# Side-chain replacements in a minibinder against a Strongyloidea Tudor domain-containing protein

Target, a Tudor domain-containing protein from Strongyloidea: MGKVLFEDDWCKITPDHLSIKCYYFPIGKRKKIDSTMIRGVYYVVQDLSDQWYKVKGWGMAITPCWWACDTLRCCHGSSNTYYNVVIDCGEATYKGFTVMNIGEFLRQLKLVAPHALYLNELPF

Starting design, a 66-residue minibinder: MSEHERFRDNVRQILNGDDEDEIRNAMLDIYVAQGGDPSEFTRRDFQYGLRFFRRNRRAIEAFLAQ

Backbone model:
């Protein structure tokens, strides 16, 4: 149980966990990832047209990644910049979700998972 | 059967099925495939899933058509 370091509509960071909201398709339950188990953090801006076959608004894409629900992924259509973030935590599939303020998200996540690899690219 | 194909089969069962127990089992299979603990899958979760399918039917049909 810990202080909330970062929270937006799609995720939450505490010292012990990264929580991905609306992860379990189709029931909207959150997934909690032990911060010590995070091995890789991959992030790309959502509006890249070359990502359309790699990501989904929800569920499992053709790539080995489960995507938390964001029904407007790549289509938010606002002045805000959205990122797709993908987590490798040593499981068979990657975990994908949306983040808006990527700078603050990365700053806070690095405090609780400094051991992880951080890359501005997708791992697939 | 690949994980991707199993996911699609479960989605078809939820979308087109007429037996509530079979629909619930398909949702539970998806939950477990994502790493969920089956003992934590509640009636409220099931009802949420039914609403999701109702609200997003067109998008889900489009996904399955691919």
């Amino acid at each position: 149980m810990g202080k909330v370091l970062f929270e937006d509509d799609w995720c939450k960071i505490t010292p012990d966990h990264l929580s991905i909201k609306c992860y379990y398709f189709p029931i909207g339950k959150r997934k909690k990832i032990d911060s010590t188990m995070i091995r890789g953090v991959y992030y790309v801006v959502q509006d890249l047209s070359d990502q359309w076959y790699k990501v989904k608004g929800w569920g499992m894409a053709i790539t080995p990644c489960w995507w938390a629900c964001d029904t407007l992924r790549c289509c938010h259509g606002s002045s805000n910049t959205y990122y797709n973030v993908v987590i490798d935590c040593g499981e068979a599939t990657y975990k994908g979700f949306t983040v808006m303020n990527i700078g603050e998200f990365l700053r806070q996540l690095k405090l609780v998972a400094p051991h992880a690899l951080y890359l501005n690219e997708l791992p697939f | 059967m690949s994980e991707h194909e199993r996911f699609r089969d479960n989605v078809r069962q939820i979308l087109n099925g007429d037996d509530e127990d079979e629909i619930r089992n398909a949702m539970l299979d998806i939950y477990v495939a994502q790493g969920g603990d089956p003992s934590e899958f509640t009636r409220r979760d099931f009802q949420y899933g039914l609403r999701f399918f109702r609200r997003n039917r067109r998008a889900i049909e489009a996904f399955l058509a691919q």

The site consisted mostly of target loops. One stretch, from Tyr24 to Lys29, offered aromatic and aliphatic side chains ending in a positive charge. Another ran from Lys56 to Ile62, and Trp66 contributed from a strand. The binder met the first stretch mainly with helices 2 and 3 and the second with helix 1 and its C-terminal end.

All structures and binding effects here are model predictions, not experimental findings. Each variant was made from, and compared with, the best design up to that point, called the parent sequence.

## A33S/D45T

Applied to this binder, A33S/D45T was predicted to be highly detrimental to binding. In the parent sequence, Ala33 on helix 2 grazed the target's Trp66, while Asp45 on helix 3 lay against the target's Ile27 and formed a salt bridge with its Lys29. Threonine cannot supply that charge, and serine favors helices less than alanine does. The variant could not be placed reliably on the target, so both explanations are inferences.

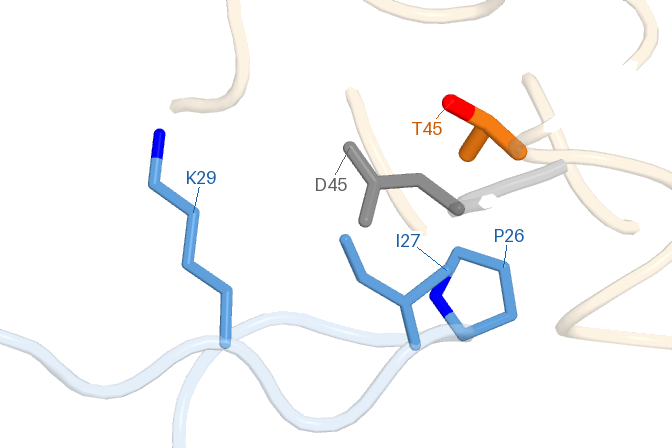
D45T beside the target's Pro26, Ile27 and Lys29, with the old side chain in gray, the new one in orange and target residues in blue. These views use one predicted model apiece and draw its polar contacts as dashes; a bond that most other predictions lack is treated as absent in the text.

## H4F/G36S

H4F/G36S sharply weakened predicted affinity. His4 on helix 1 had rested on the target's Ile62, and the loop residue Gly36 had brushed its Tyr24. Phenylalanine kept a ring but gave up hydrogen bonding, while serine may have restricted a loop that relied on glycine's flexibility. No dependable bound structure emerged to distinguish these possibilities.

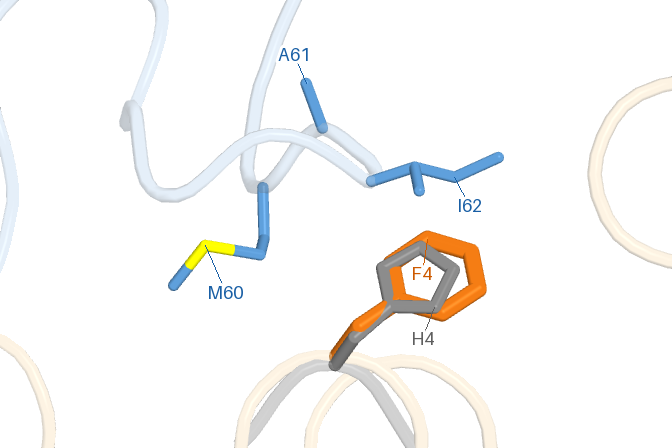
H4F with the target's Met60, Ala61 and Ile62.

## F7E/F63A

Set against the parent sequence, F7E/F63A came out behind in predicted affinity. Phe7 on helix 1 had nestled among the target's Phe25, Trp58, Gly59, Met60 and Trp66. Glutamate exchanged that packing for a salt bridge with Lys56 and a hydrogen bond to the Met60 backbone. On helix 3, Ala63 still reached the target's Trp58, as Phe63 had.

The binder's Gln34 gained a hydrogen bond to the target's Tyr23, but Glu3 left Met60 and Gln66 lost its bond to Lys56. The new polar contacts probably did not repay the loss of a ring from hydrophobic surroundings.

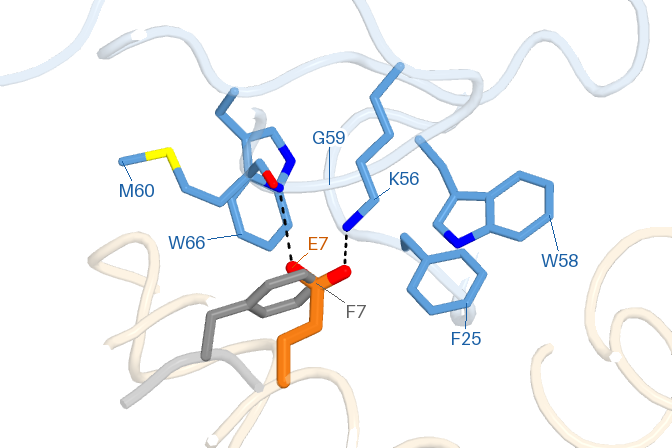
F7E among the target's Phe25, Lys56, Trp58, Gly59, Met60 and Trp66.

## Q34V/D45R

Predicted affinity after Q34V/D45R was greatly reduced, and the binding mode was uncertain. Gln34 on helix 2 had lain against the target's Tyr24, Phe25 and Trp66 and hydrogen-bonded to the Phe25 backbone. A valine side chain cannot make that bond. Arginine at binder position 45 meanwhile reversed the charge facing the target's Lys29, plausibly turning attraction into repulsion.

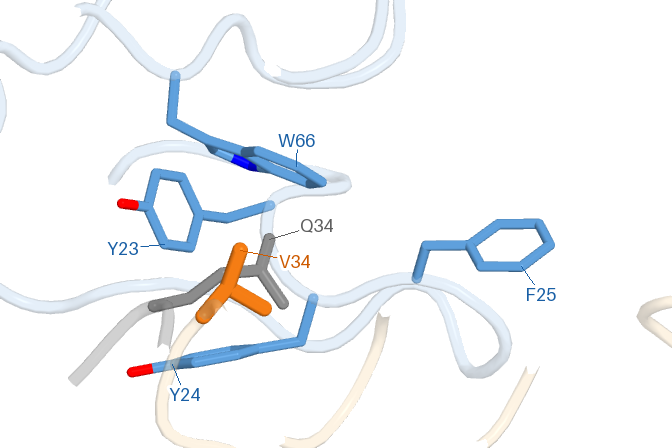
Q34V with the target's Tyr23, Tyr24, Phe25 and Trp66.

## Q34H/F53Y

Q34H/F53Y was predicted to harm binding severely. Histidine can form hydrogen bonds, but its rigid ring may not have reproduced the reach of Gln34 to the target's Phe25 backbone. Phe53 on helix 3 had covered the target's Phe25 and Pro26, where an added hydroxyl might have lacked room or a partner. The modelled complex was too uncertain to test either idea.

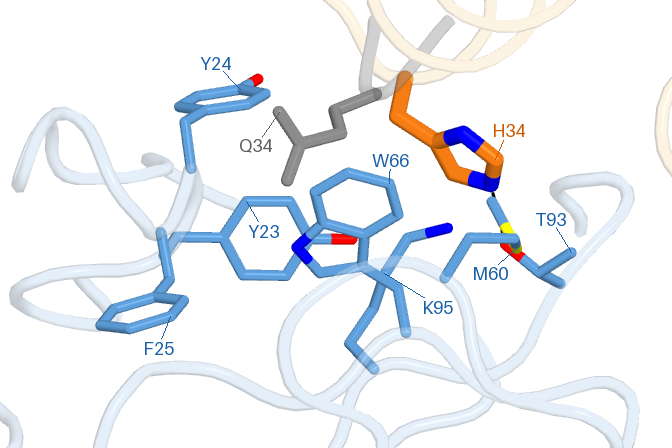
Q34H near the target's Tyr23, Tyr24, Phe25 and Trp66.

## E3L/Y48F

E3L/Y48F greatly improved predicted affinity and became the parent sequence. Leu3 on helix 1 kept the contact that glutamate had made with the target's Met60, now with a nonpolar side chain suited to methionine. Phe48 on helix 3 stayed on the target's Pro26 and Ile27 but no longer reached Gly28.

Elsewhere, the binder's Gln34 gained a backbone hydrogen bond to the target's Lys31, while its Ile60 and Phe63 left Trp58 and its Gln66 left Lys56. Better hydrophobic matching was a plausible cause, although neither replacement was tested alone.

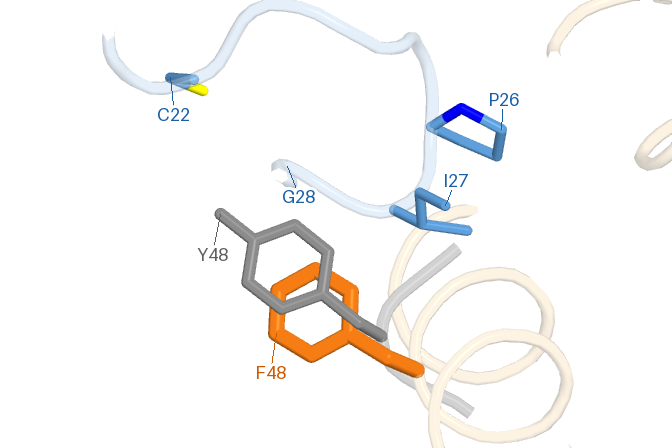
Y48F beside the target's Pro26, Ile27 and Gly28.

## L3A/F41L

The computed affinity of L3A/F41L fell far behind that of the parent sequence. Ala3 was apparently too short to hold the target's Met60, whereas Leu41, in a binder loop, kept phenylalanine's contact with the target's Ile27. Although Phe48 now reached Gly28, the binder's His4 lost Ala61 and Ile62 and its Phe7 lost Gly59. This pattern suggested that helix 1 had loosened its grip.

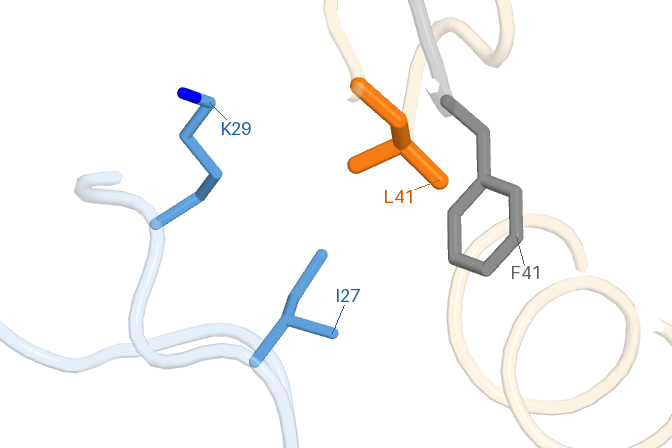
F41L with the target's Ile27 and Lys29.

## G36H/G49N

Modelled affinity after G36H/G49N dropped steeply, with no trustworthy placement of the binder. Gly36 had only skimmed the target's Tyr24, and Gly49 on helix 3 its Pro26 and Ile27. A glycine with little contact can still matter by leaving room for a close approach, so the added side chains may have crowded the target or strained the binder.

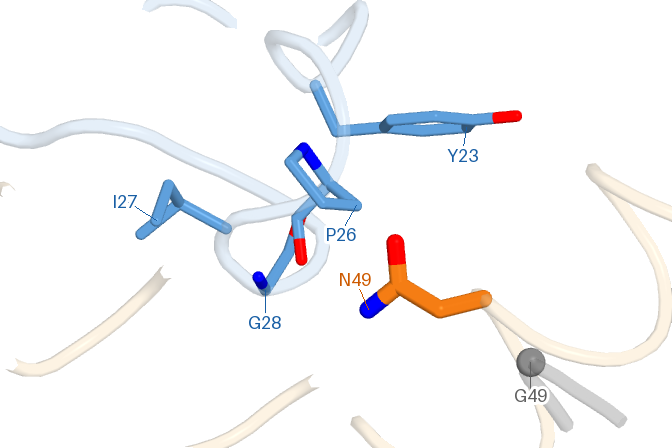
G49N near the target's Tyr23, Pro26, Ile27 and Gly28.

## Q34E/F48Y

Q34E/F48Y was predicted to be detrimental to binding. In this parent sequence, Gln34 hydrogen-bonded to the target's Tyr23 and Thr93, lay against Tyr24 and Trp66, and bonded through its backbone to Lys31. Glutamate kept all but the Lys31 bond, added packing with Tyr23 and Thr93, and formed a salt bridge with Lys95. It also came close to the target's Glu91.

Tyr48 regained the target's Gly28, and the binder's Val11 and Ile60 picked up Phe25 and Trp58, respectively. Repulsion from Glu91 and the cost of partly burying a charge may have outweighed these gains.

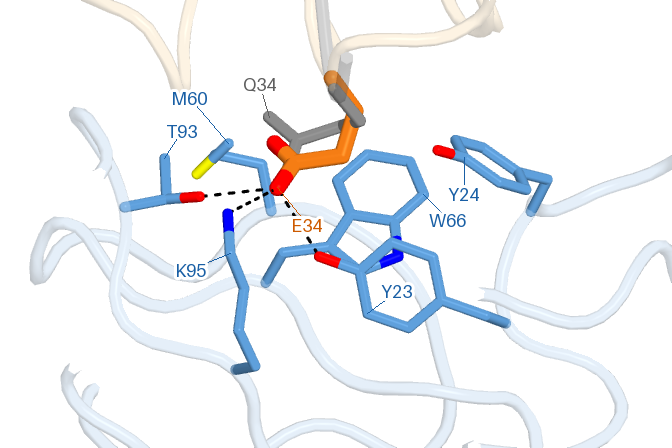
Q34E among the target's Tyr23, Tyr24, Trp66, Thr93 and Lys95.

## H4W/Q34M

H4W/Q34M markedly weakened predicted affinity and left the complex poorly defined. Methionine is about as long as glutamine but could not be expected to keep its hydrogen bonds to the target's Tyr23 and Thr93. Tryptophan may also have been too bulky where the binder's His4 had met the target's Ala61 and Ile62.

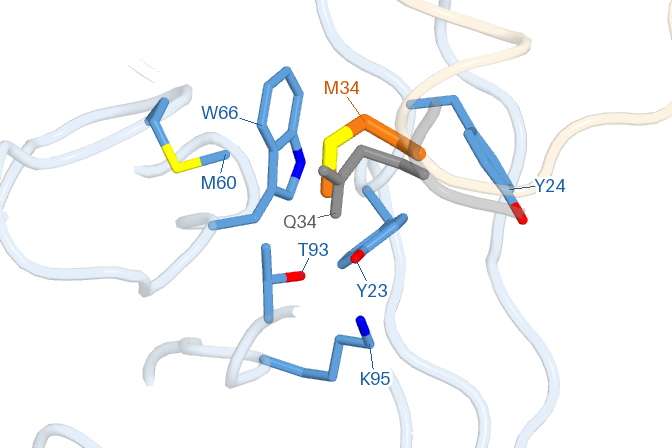
Q34M with the target's Tyr23, Tyr24, Trp66 and Thr93.

## L3K/Q34A

Against the parent sequence, L3K/Q34A came out far behind in predicted affinity. Lys3 still touched the target's Met60, but brought a charge to a nonpolar contact. Ala34 remained against the target's Tyr24 and Trp66 while losing the bonds to Tyr23, Thr93 and Lys31. The binder's Asp45 also stopped packing against Lys29. New contacts from the binder's Phe7 and Ile60 to Trp58, and from Phe48 to Gly28, apparently did not compensate.

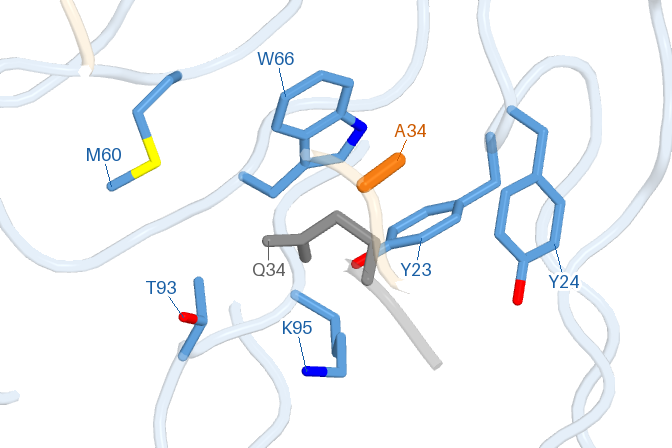
Q34A beside the target's Tyr23, Tyr24, Trp66 and Thr93.

## Q34F/F52D

Predicted affinity after Q34F/F52D was much lower, and no credible binding mode was found. Phenylalanine at binder position 34 substituted bulk for a hydrogen-bonding amide. Phe52 on helix 3 had sat against the target's Phe25, Pro26 and Trp58, a nonpolar surface poorly suited to a short, charged aspartate. Either replacement could have accounted for the loss.

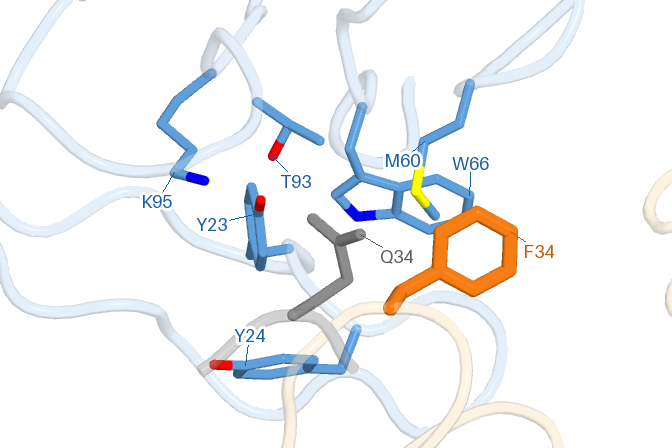
Q34F near the target's Tyr23, Tyr24, Trp66 and Thr93.

## F7Y/F53W

F7Y/F53W was predicted to be very damaging to binding, although both positions stayed aromatic. The binder's Phe7 had fitted against the target's Phe25, Gly59, Met60 and Trp66, and Phe53 against Phe25 and Pro26. An extra hydroxyl and a larger ring system may have overfilled the space around Phe25, but the variant gave no reliable complex to confirm this.

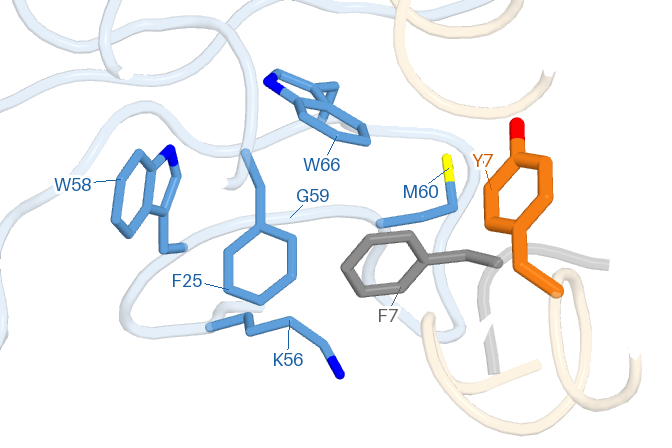
F7Y overlaid on the parent's pose, with the target's Phe25, Gly59, Met60 and Trp66.

## N10D/E40D

N10D/E40D improved predicted affinity and was carried forward. In a binder loop, Glu40 had made only glancing contact with the target's Lys29. Asp40 formed both a salt bridge and a backbone hydrogen bond with it, suggesting that the shorter side chain positioned the same charge better. Position 10 on helix 1 had no lasting target contact as either asparagine or aspartate, so the contacts could not explain any part it played.

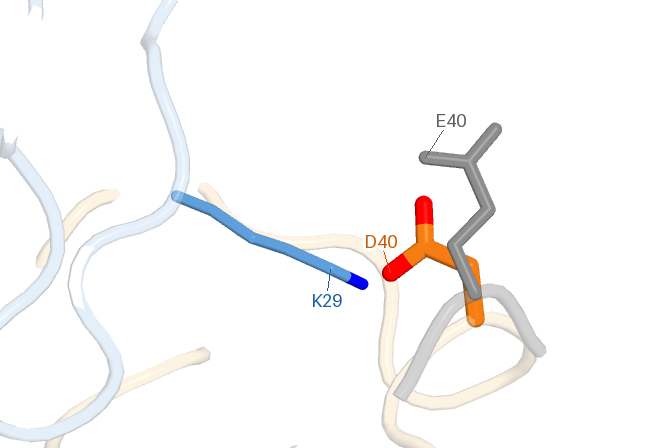
E40D beside the target's Lys29.

## H4Y/F48Y

H4Y/F48Y came out ahead in computed affinity and became the parent sequence. His4 had touched the target's Ala61 and Ile62 and hydrogen-bonded to the Ala61 backbone. Tyr4 gave up that bond but extended the packing to Met60. Tyr48, the starting residue restored, covered the target's Pro26 and Ile27 just as phenylalanine had. The broader contact at position 4 was the more visible explanation, though its effect was not isolated.

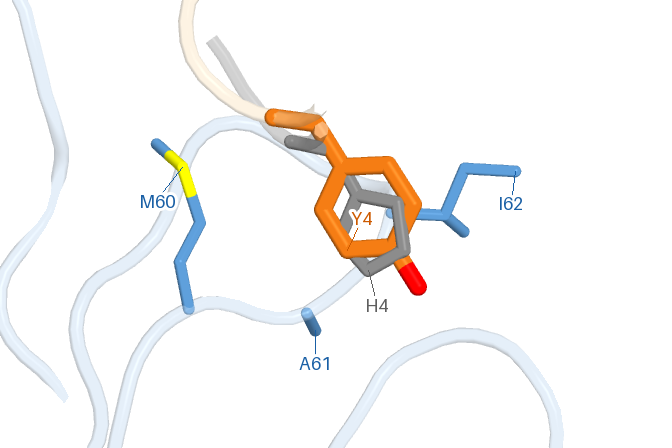
H4Y with the target's Met60, Ala61 and Ile62.

## L3I/F7V

Predicted affinity after L3I/F7V was greatly reduced. Ile3 did not hold the target's Met60 as leucine had, and Val7 kept only Trp66, losing Phe25, Lys56, Gly59 and Met60. The binder's Tyr4 also left Ala61 and Ile62, and its Ile30 left Trp66.

New contacts from the binder's Met27 to Ile27 and Tyr48 to Gly28, and a hydrogen bond from Gln34 to Trp66, did not appear to make up the difference. The β-branched side chains probably lacked the reach and shape to seat helix 1.

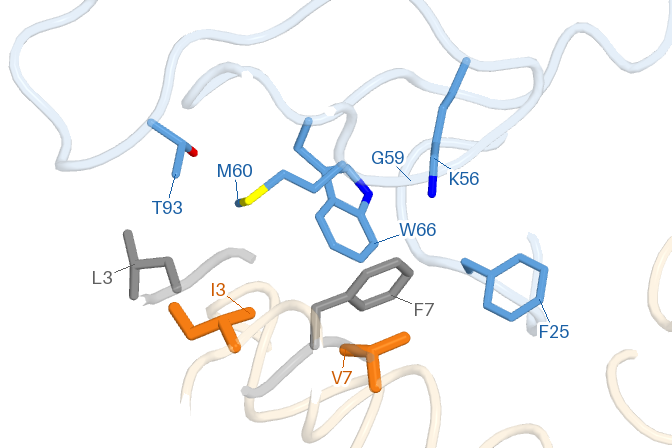
F7V and L3I near the target's Phe25, Lys56, Gly59, Met60 and Trp66.

## G36Q/D45W

G36Q/D45W was predicted to impair binding heavily, and its position on the target was unresolved. Tryptophan removed the charge that Asp45 had paired with the target's Lys29 and added bulk beside Ile27. Glutamine replaced the flexible Gly36 near the target's Tyr24. As with earlier replacements at these binder positions, lost charge pairing and a disturbed loop were both plausible causes.

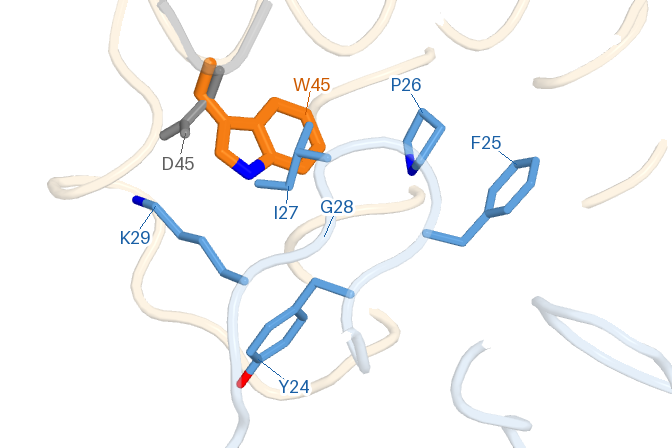
D45W overlaid on the parent's pose, with the target's Pro26, Ile27, Gly28 and Lys29.

## I30R/Y31A

I30R/Y31A strongly weakened predicted affinity and yielded no convincing complex. On helix 2, Ile30 had lain against the target's Phe25 and Trp66, and Tyr31 had spanned its Tyr24, Ile27 and Lys29. Arginine brought a long, charged side chain to the first contact, and alanine removed the ring from the second. Together they probably dismantled much of this helix's binding face.

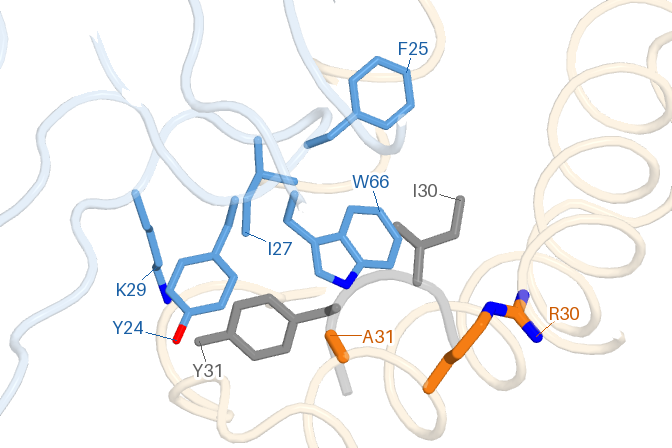
Y31A and I30R overlaid on the parent's pose, with the target's Tyr24, Phe25, Ile27, Lys29 and Trp66.

## Final design

The best design was the H4Y/F48Y variant: MSLYERFRDDVRQILNGDDEDEIRNAMLDIYVAQGGDPSDFTRRDFQYGLRFFRRNRRAIEAFLAQ

It differed from the start by E3L/H4Y/N10D/E40D, with position 48 back at tyrosine. Its predicted binding was far better than that of the starting design, and its interface was modelled with confidence.

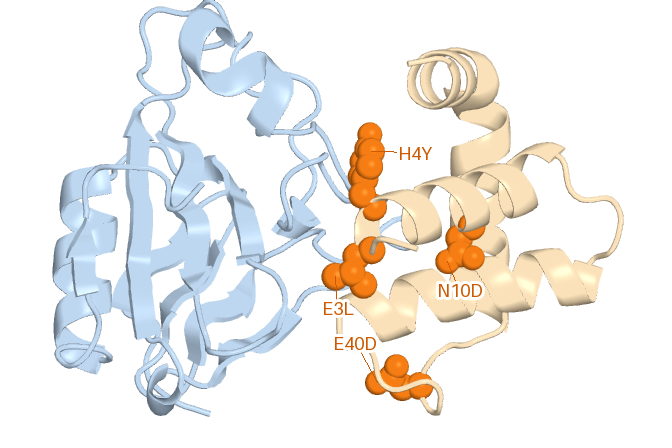
The final complex, with the target in pale blue, the binder in pale orange and side chains that differ from the start as orange spheres.

## What the predictions favor for this target

Every variant carried a pair of replacements, so preferences at single positions are inferences. The predictions favored a closely fitted hydrophobic surface around the target's Phe25, Pro26, Ile27 and Trp66, supplied by the binder's Phe7, Ile30, Tyr31, Phe41, Phe52 and Phe53. Position 48 accommodated either phenylalanine or tyrosine. Against the target's Met60 to Ile62, the preferred binder residues were leucine at position 3 and tyrosine at position 4.

Among polar contacts, the predictions favored a neutral, hydrogen-bonding glutamine at binder position 34, where every substitute appeared in a poorer variant, and aspartates at positions 40 and 45 facing the target's Lys29. They argued against putting charges into the hydrophobic patch, shrinking or enlarging Phe7, enlarging Phe53, removing the charge at position 45, and adding side chains at Gly36 or Gly49.